Client: How does a binder cover greasy side chains when histidines and charged groups lie right beside them? That is the problem at this mostly helical site on a PRD domain-containing protein from Bacillaceae.

The target is: MKLEEYIERLRILLEQEVITTKSYEVALEAYNELLKVLNKTEVTQAEMLFTHLPMALTRINNEYIVEGPVKEIVDEIMNSKHFAIAKSQVDIIEENWGNVLPQGEKDFLYLHYTTVLDLNL

The starting design, a 69-residue minibinder, is: MSERNREMNKLALEKFKEFIDLVSGYPVKRRKMLIRAGLKILMIDVGEYLSKETVNELIRMHDEQMKKN

Here is the predicted structure of the unmutated complex.
């Protein structure tokens, strides 16, 4: 998925009031940060991650708390080859968001990021 | 069905198909765990917009993957 394709998808979600303006902005910056660490102009098969991200941020903004992935999955994520990069990307998202993200939401982001990084690195 | 809901139903089916393909190269145990988590995440994200027919199809796709060796 190229940057311009992602922008169009985010615009649709915002227009349909599925996500907030803040969630739009933070998610777009997260996509750009991932392109930068990959040194690429597009990310392969990241559509579920970058659909999930702005929705998770909007959920957090609305104070809906969800449980994270089960322990078995969390353990798998922690042992992932690219967990350190995934954590760094999520830390940037948290900084740009301006508030601490719930751990359950961060664990889902780690799941997505480690999976996408495995394919693109 | 509203235009928003139509878009979310289409999005859910396409994204879950892409995700199943993304994880298809992992060992069987990891692939199944990721698909189970992927369905859970998708339902958290867009489940309120989905028709019963879409939910049933997502579950069918998930269950098909759980049966594979």
């Amino acid at each position: 998925m190229k940057l311009e394709e992602y922008i169009e998808r985010l615009r649709i979600l915002l227009e349909q009031e599925v996500i907030t303006t803040k969630s739009y902005e933070v998610a777009l910056e997260a996509y750009n940060e991932l392109l930068k660490v990959l040194n690429k102009t597009e990310v392969t098969q990241a559509e579920m991650l970058f659909t999930h991200l702005p929705m998770a941020l909007t959920r957090i903004n609305n104070e809906y708390i969800v449980e994270g992935p089960v322990k078995e999955i969390v353990d798998e994520i922690m042992n992932s080859k690219h967990f350190a990069i995934a954590k760094s990307q999520v830390d940037i998202i948290e900084e740009n968001w301006g508030n601490v993200l719930p751990q359950g939401e961060k664990d889902f982001l780690y799941l997505h990021y480690t999976t996408v990084l495995d394919l693109n690195l | 069905m509203s235009e928003r809901n139509r878009e979310m139903n289409k999005l859910a089916l396409e994204k879950f198909k892409e995700f199943i393909d993304l994880v298809s190269g992992y060992p069987v145990k990891r692939r199944k765990m990721l698909i189970r988590a992927g369905l859970k995440i998708l339902m958290i994200d867009v489940g309120e917009y989905l028709s019963k027919e879409t939910v049933n199809e997502l579950i069918r796709m998930h269950d098909e993957q759980m049966k594979k060796n």

Consultant: Burying nonpolar surface generally helps, but polar groups that lose their water need new partners. The binder meets this mixed surface with two helices and the loop between them. All structures and outcomes here are computed, and none has been measured at the bench.

Client: What does the swap D21N do in the binder's first helix?

Consultant: It ranks about level with the start, which remains the running best. Aspartate and asparagine both just graze target Q45, so the charge seems to matter little here. Elsewhere, binder K29 gains a salt bridge to target E72, with no evident benefit.

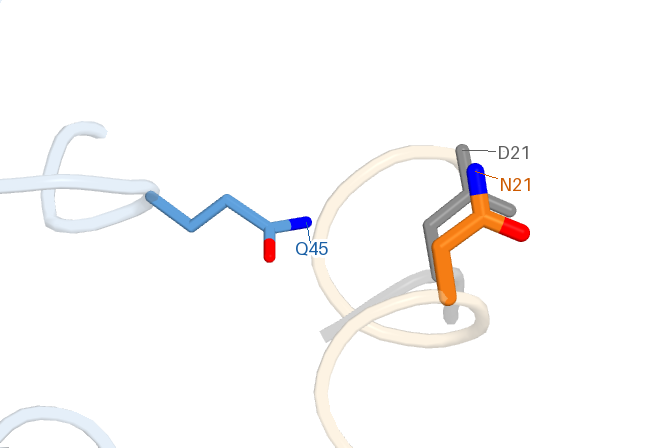
D21N beside target Q45, with the old side chain in gray, the new one in orange and the target in blue. Dashes in these pictures mark polar contacts in a single prediction; the text follows the consensus of the predictions, so the two can differ.

Client: And R30A, in the second helix?

Consultant: The calculation disfavors it. Binder R30 rests against target E76 and forms salt bridges with E76 and D118. Alanine offers these acids no polar partner, which may explain the drop, but the variant has no reliable modelled placement from which to read new contacts.

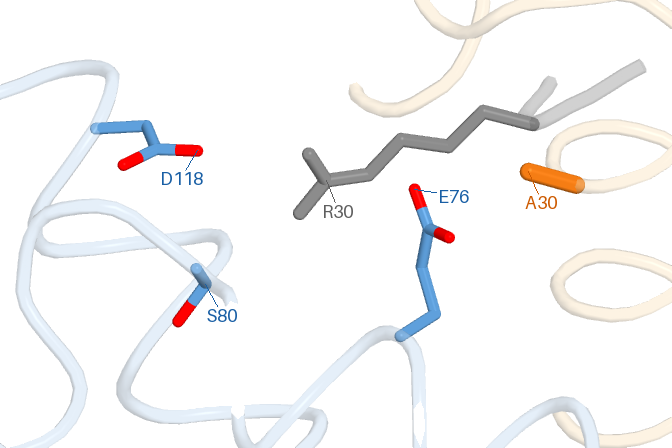
R30A with target E76, S80 and D118.

Client: How does Y49I fare, farther along that helix?

Consultant: It ranks lower than the start. Binder Y49 only brushes target V18, and the isoleucine variant cannot be placed with confidence. So light a contact does not explain the loss.

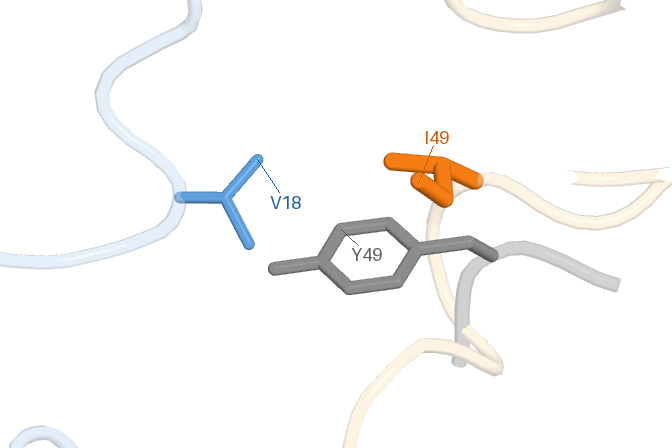
Y49I near target V18.

Client: What about I41R, also in the second helix?

Consultant: That swap is disfavored. Binder I41 lies against the rings of target H52, F108 and H112. How the arginine variant would sit is uncertain, but a long, charged side chain is plausibly hard to fit and keep hydrated among those rings.

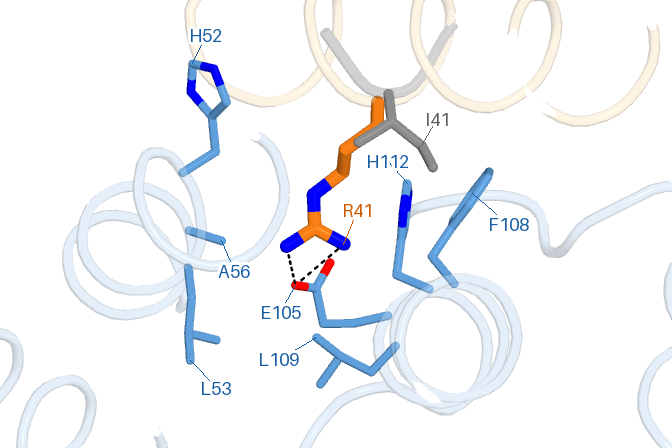
I41R among target residues including H52, F108 and H112.

Client: What happens next door with L42F?

Consultant: It also ranks below the start. Binder L42 makes glancing contact with target M48, and no dependable arrangement emerges with phenylalanine. A rigid ring may be too bulky for this spot.

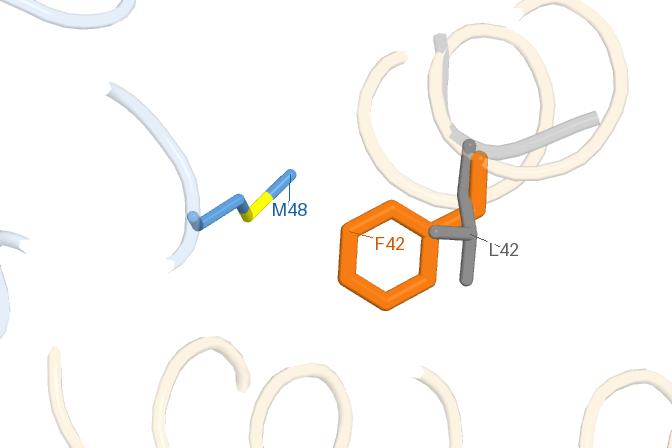
L42F beside target M48.

Client: And L42P at the same position?

Consultant: Proline is disfavored too, so the start is still the running best. The modelled complex is too uncertain to show what replaces leucine's light touch on target M48. Proline lacks the backbone hydrogen that a helix uses for bonding, so it may disturb the binder's second helix.

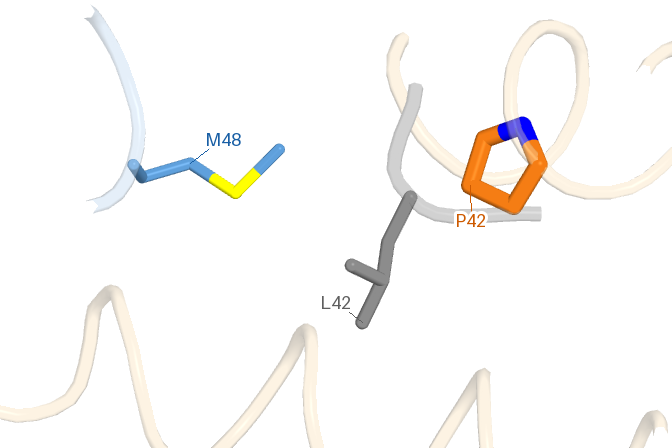
L42P beside target M48.

Client: Back in the first helix, how does F19Y do?

Consultant: It ranks higher and becomes the running best. Either ring nestles against target M48, and the added hydroxyl shows no hydrogen bond to the target. The differences lie elsewhere: binder E18, through its backbone, and binder D21 gain hydrogen bonds to target Q45. Binder L34 meets target T115, while binder R30 stops leaning on target E76. Tyrosine may help by subtly reseating the binder.

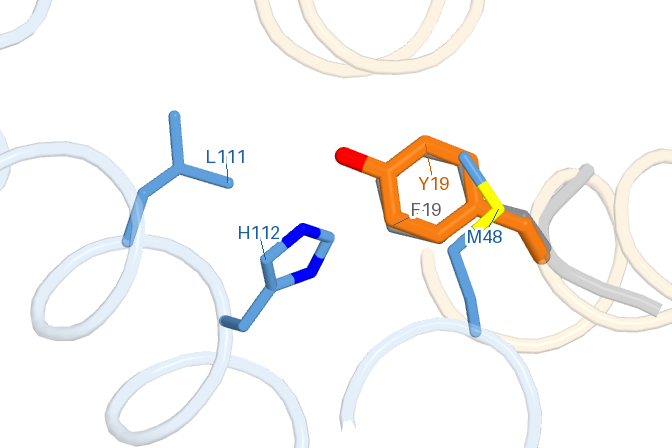
F19Y with target M48, L111 and H112.

Client: With Y19 carried forward, what does K29E do in the second helix?

Consultant: The calculation disfavors it. In the running best, binder K29 pairs with target E72 in a salt bridge, whereas glutamate finds no lasting partner. The backbone bond from binder E18 to target Q45 also goes, as does binder L34's contact with target T115. Repulsion between acids is a likely cause.

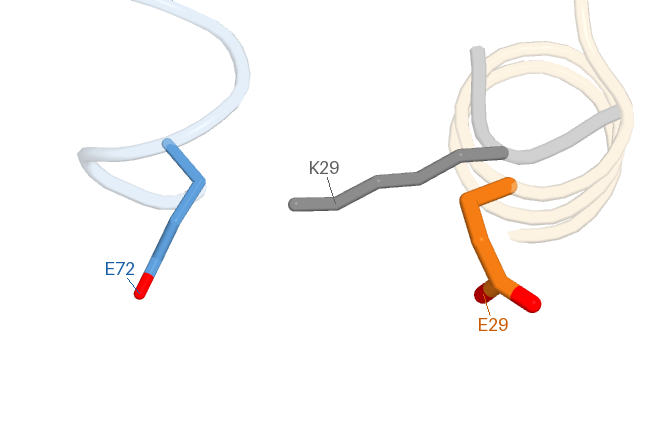
K29E near target E72.

Client: What comes of I41S?

Consultant: It ranks far higher and is the new running best. Isoleucine in the preceding design presses against target H52 and F108. Serine keeps the F108 contact and hydrogen-bonds to target H52 and H112, while binder K40 and I44 also settle against F108. A small hydroxyl probably satisfies the histidines and lets its neighbors close in. Given the result with arginine, polarity alone seems insufficient without the small size.

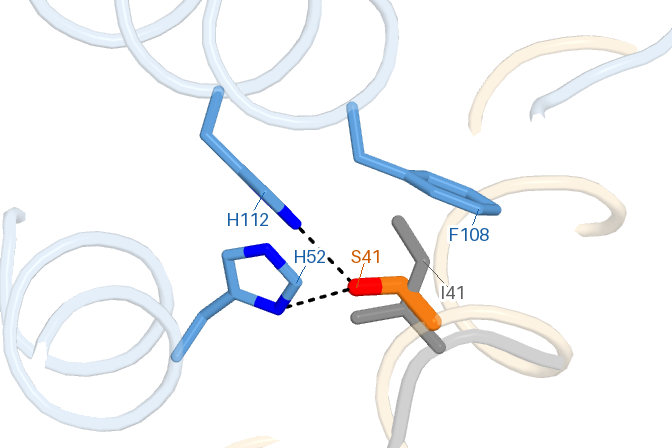
I41S with target H52, F108 and H112.

Client: On the design with Y19 and S41, how does L42M compare?

Consultant: The ranking is essentially unchanged, so leucine stays. Binder L42 now sits against target M48, and methionine does likewise. Binder L11 gains contact with target R9. Binder K15 reaches target T51, leaving both the like charge of target R9 and its salt bridge with target E47. A flexible, helix-friendly nonpolar chain seems acceptable here, although phenylalanine and proline were judged in a different background.

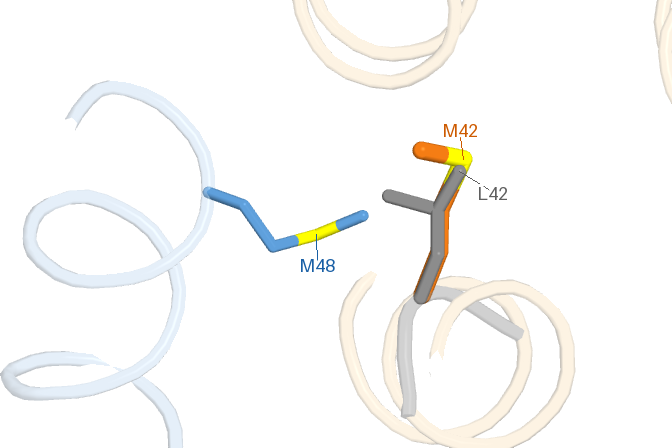
L42M beside target M48.

Client: What about Y19I?

Consultant: It is strongly disfavored. Isoleucine still touches target M48, and binder R30 even gains a salt bridge to target D118, so the contacts do not account for the fall. With phenylalanine workable and tyrosine preferred, I infer that this position suits an aromatic ring better than a short, branched chain.

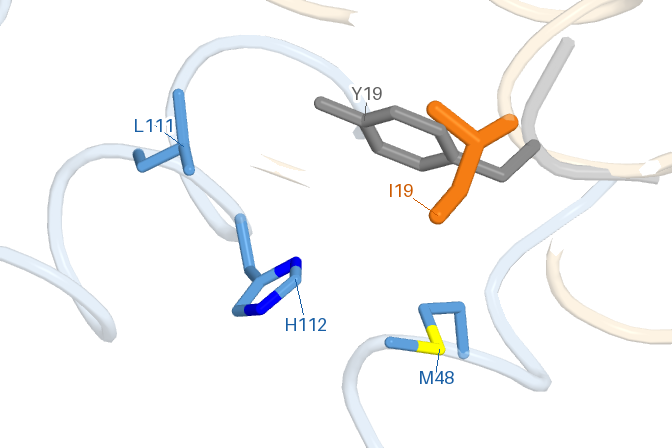
Y19I with target M48, L111 and H112.

Client: How does the round with R30Q turn out?

Consultant: It is roughly a tie, and the running best keeps arginine. By now binder R30 only skims target E76, S80 and D118, while glutamine makes a hydrogen bond to E76. Unlike alanine, glutamine may preserve a useful polar partner. The position may also simply matter less than it does in the start.

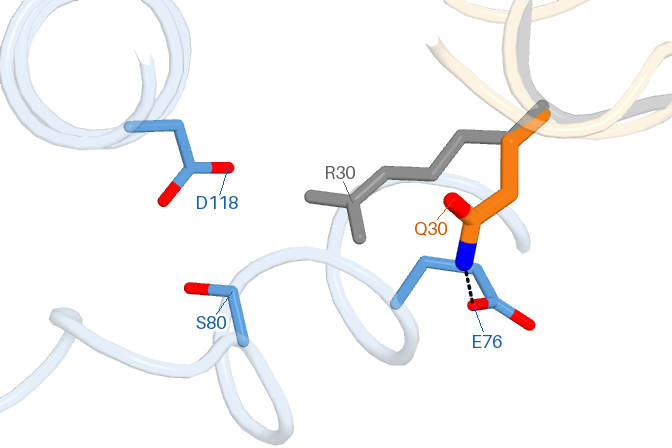
R30Q with target E76, S80 and D118.

Client: And G38F, in the second helix?

Consultant: That ranks far lower. Binder G38 scarcely reaches target M48, whereas phenylalanine presses on M48 and H112. Binder Y19 shifts from target M48 to T115, and binder E18 loses its packing against target Q45 and its bond to the target E47 backbone. New contacts from binder M8 to target M55 and binder K15 to target M48 do not compensate. The added ring probably crowds Y19 out of its place.

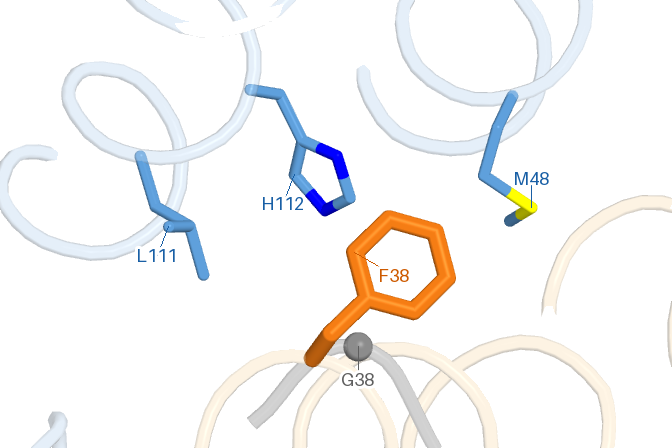
G38F with target M48, L111 and H112.

Client: What does E18Y do in the first helix?

Consultant: It is disfavored by the calculation. Binder E18 lies along target Q45 and E47 and hydrogen-bonds to the E47 backbone, despite their like charges. Tyrosine keeps the packing and removes that repulsion, but bonds to the Q45 backbone instead. Binder M8 and R30 gain contacts with target M55 and E76 respectively, while binder L34 leaves target T115. The original hydrogen bond may be worth more than the repulsion costs.

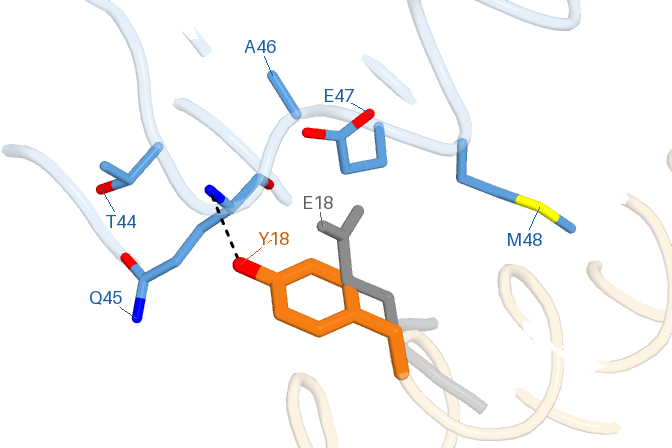
E18Y with the target stretch from T44 to M48.

Client: And Y26L, in the binder's loop?

Consultant: Leucine ranks lower. Binder Y26 both leans on target D118 and hydrogen-bonds to it, while leucine merely brushes target L119. Binder R30 picks up a salt bridge to D118, but binder L22 loses target T115, and binder E18 loses its packing with target Q45 and its bond to the target E47 backbone. Tyrosine's reach and hydroxyl appear to steady this edge of the interface.

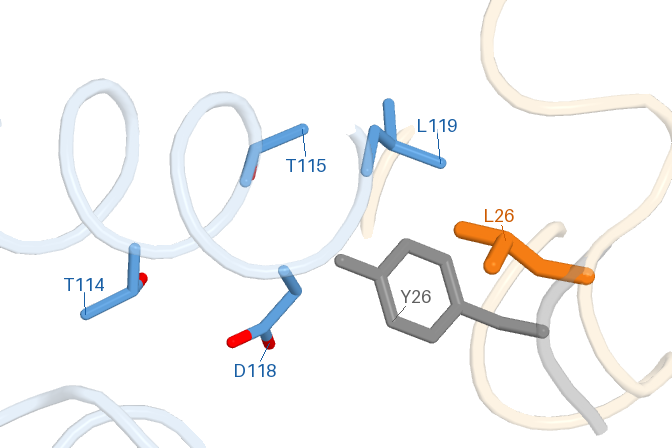
Y26L with target T114, T115, D118 and L119.

Client: How does K15L fare in the first helix?

Consultant: The calculation favors it, and it joins the running best. Binder K15 forms a salt bridge with target E47 but also sits near the positive charge of target R9. Leucine gives up both, stays against E47 and adds packing with target M48 and T51. Binder K40 also gains a salt bridge to target E67. Better nonpolar coverage and less repulsion probably outweigh the lost ion pair.

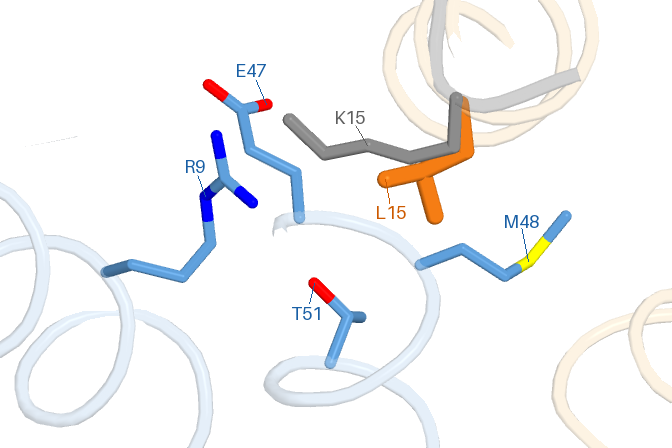
K15L with target R9, E47, M48 and T51.

Client: Which design is the best overall?

Consultant: The one carrying K15L, F19Y and I41S. It ranks far higher than the start, and its interface is predicted with confidence.

Its sequence is: MSERNREMNKLALELFKEYIDLVSGYPVKRRKMLIRAGLKSLMIDVGEYLSKETVNELIRMHDEQMKKN

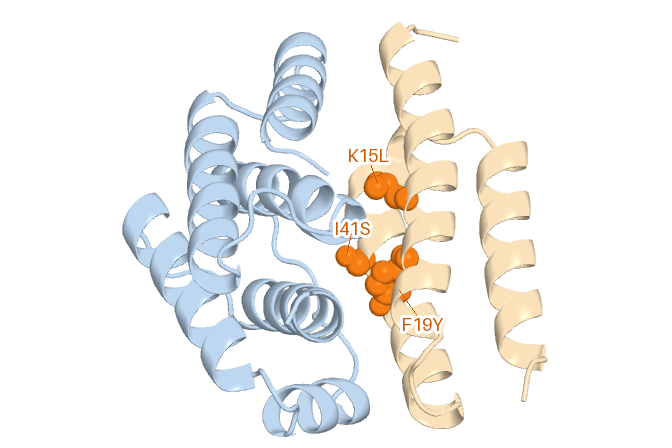
The whole final complex, with the target in pale blue, the binder in pale orange and the side chains from K15L, F19Y and I41S as orange spheres.

Client: So what does this target want from a binder?

Consultant: The predictions favor a small hydrogen-bonding side chain at binder position 41, where serine meets target H52 and H112. Around target M48 they favor nonpolar packing from the binder: leucine at 15, an aromatic ring at 19, preferably tyrosine, and leucine or methionine at 42, with G38 apparently leaving room. Among the polar contacts, they favor keeping binder E18 at the target E47 backbone, binder Y26 at target D118 and binder K29 opposite target E72. Binder position 30 accepts arginine or glutamine.

The modelled interface also rests on binder M8, L22, M33, L34 and I44, and on binder D45 pairing with target H52 and R59, though no swap probes them.

In the binder, the predictions argue most strongly against a bulky ring at 38 and isoleucine at 19. They also disfavor arginine at 41, phenylalanine or proline at 42, an acid at 29, alanine at 30, tyrosine at 18, leucine at 26 and isoleucine at 49. Predicted binding here seems to depend on matching each side chain's size and polarity to its own patch without displacing its neighbors.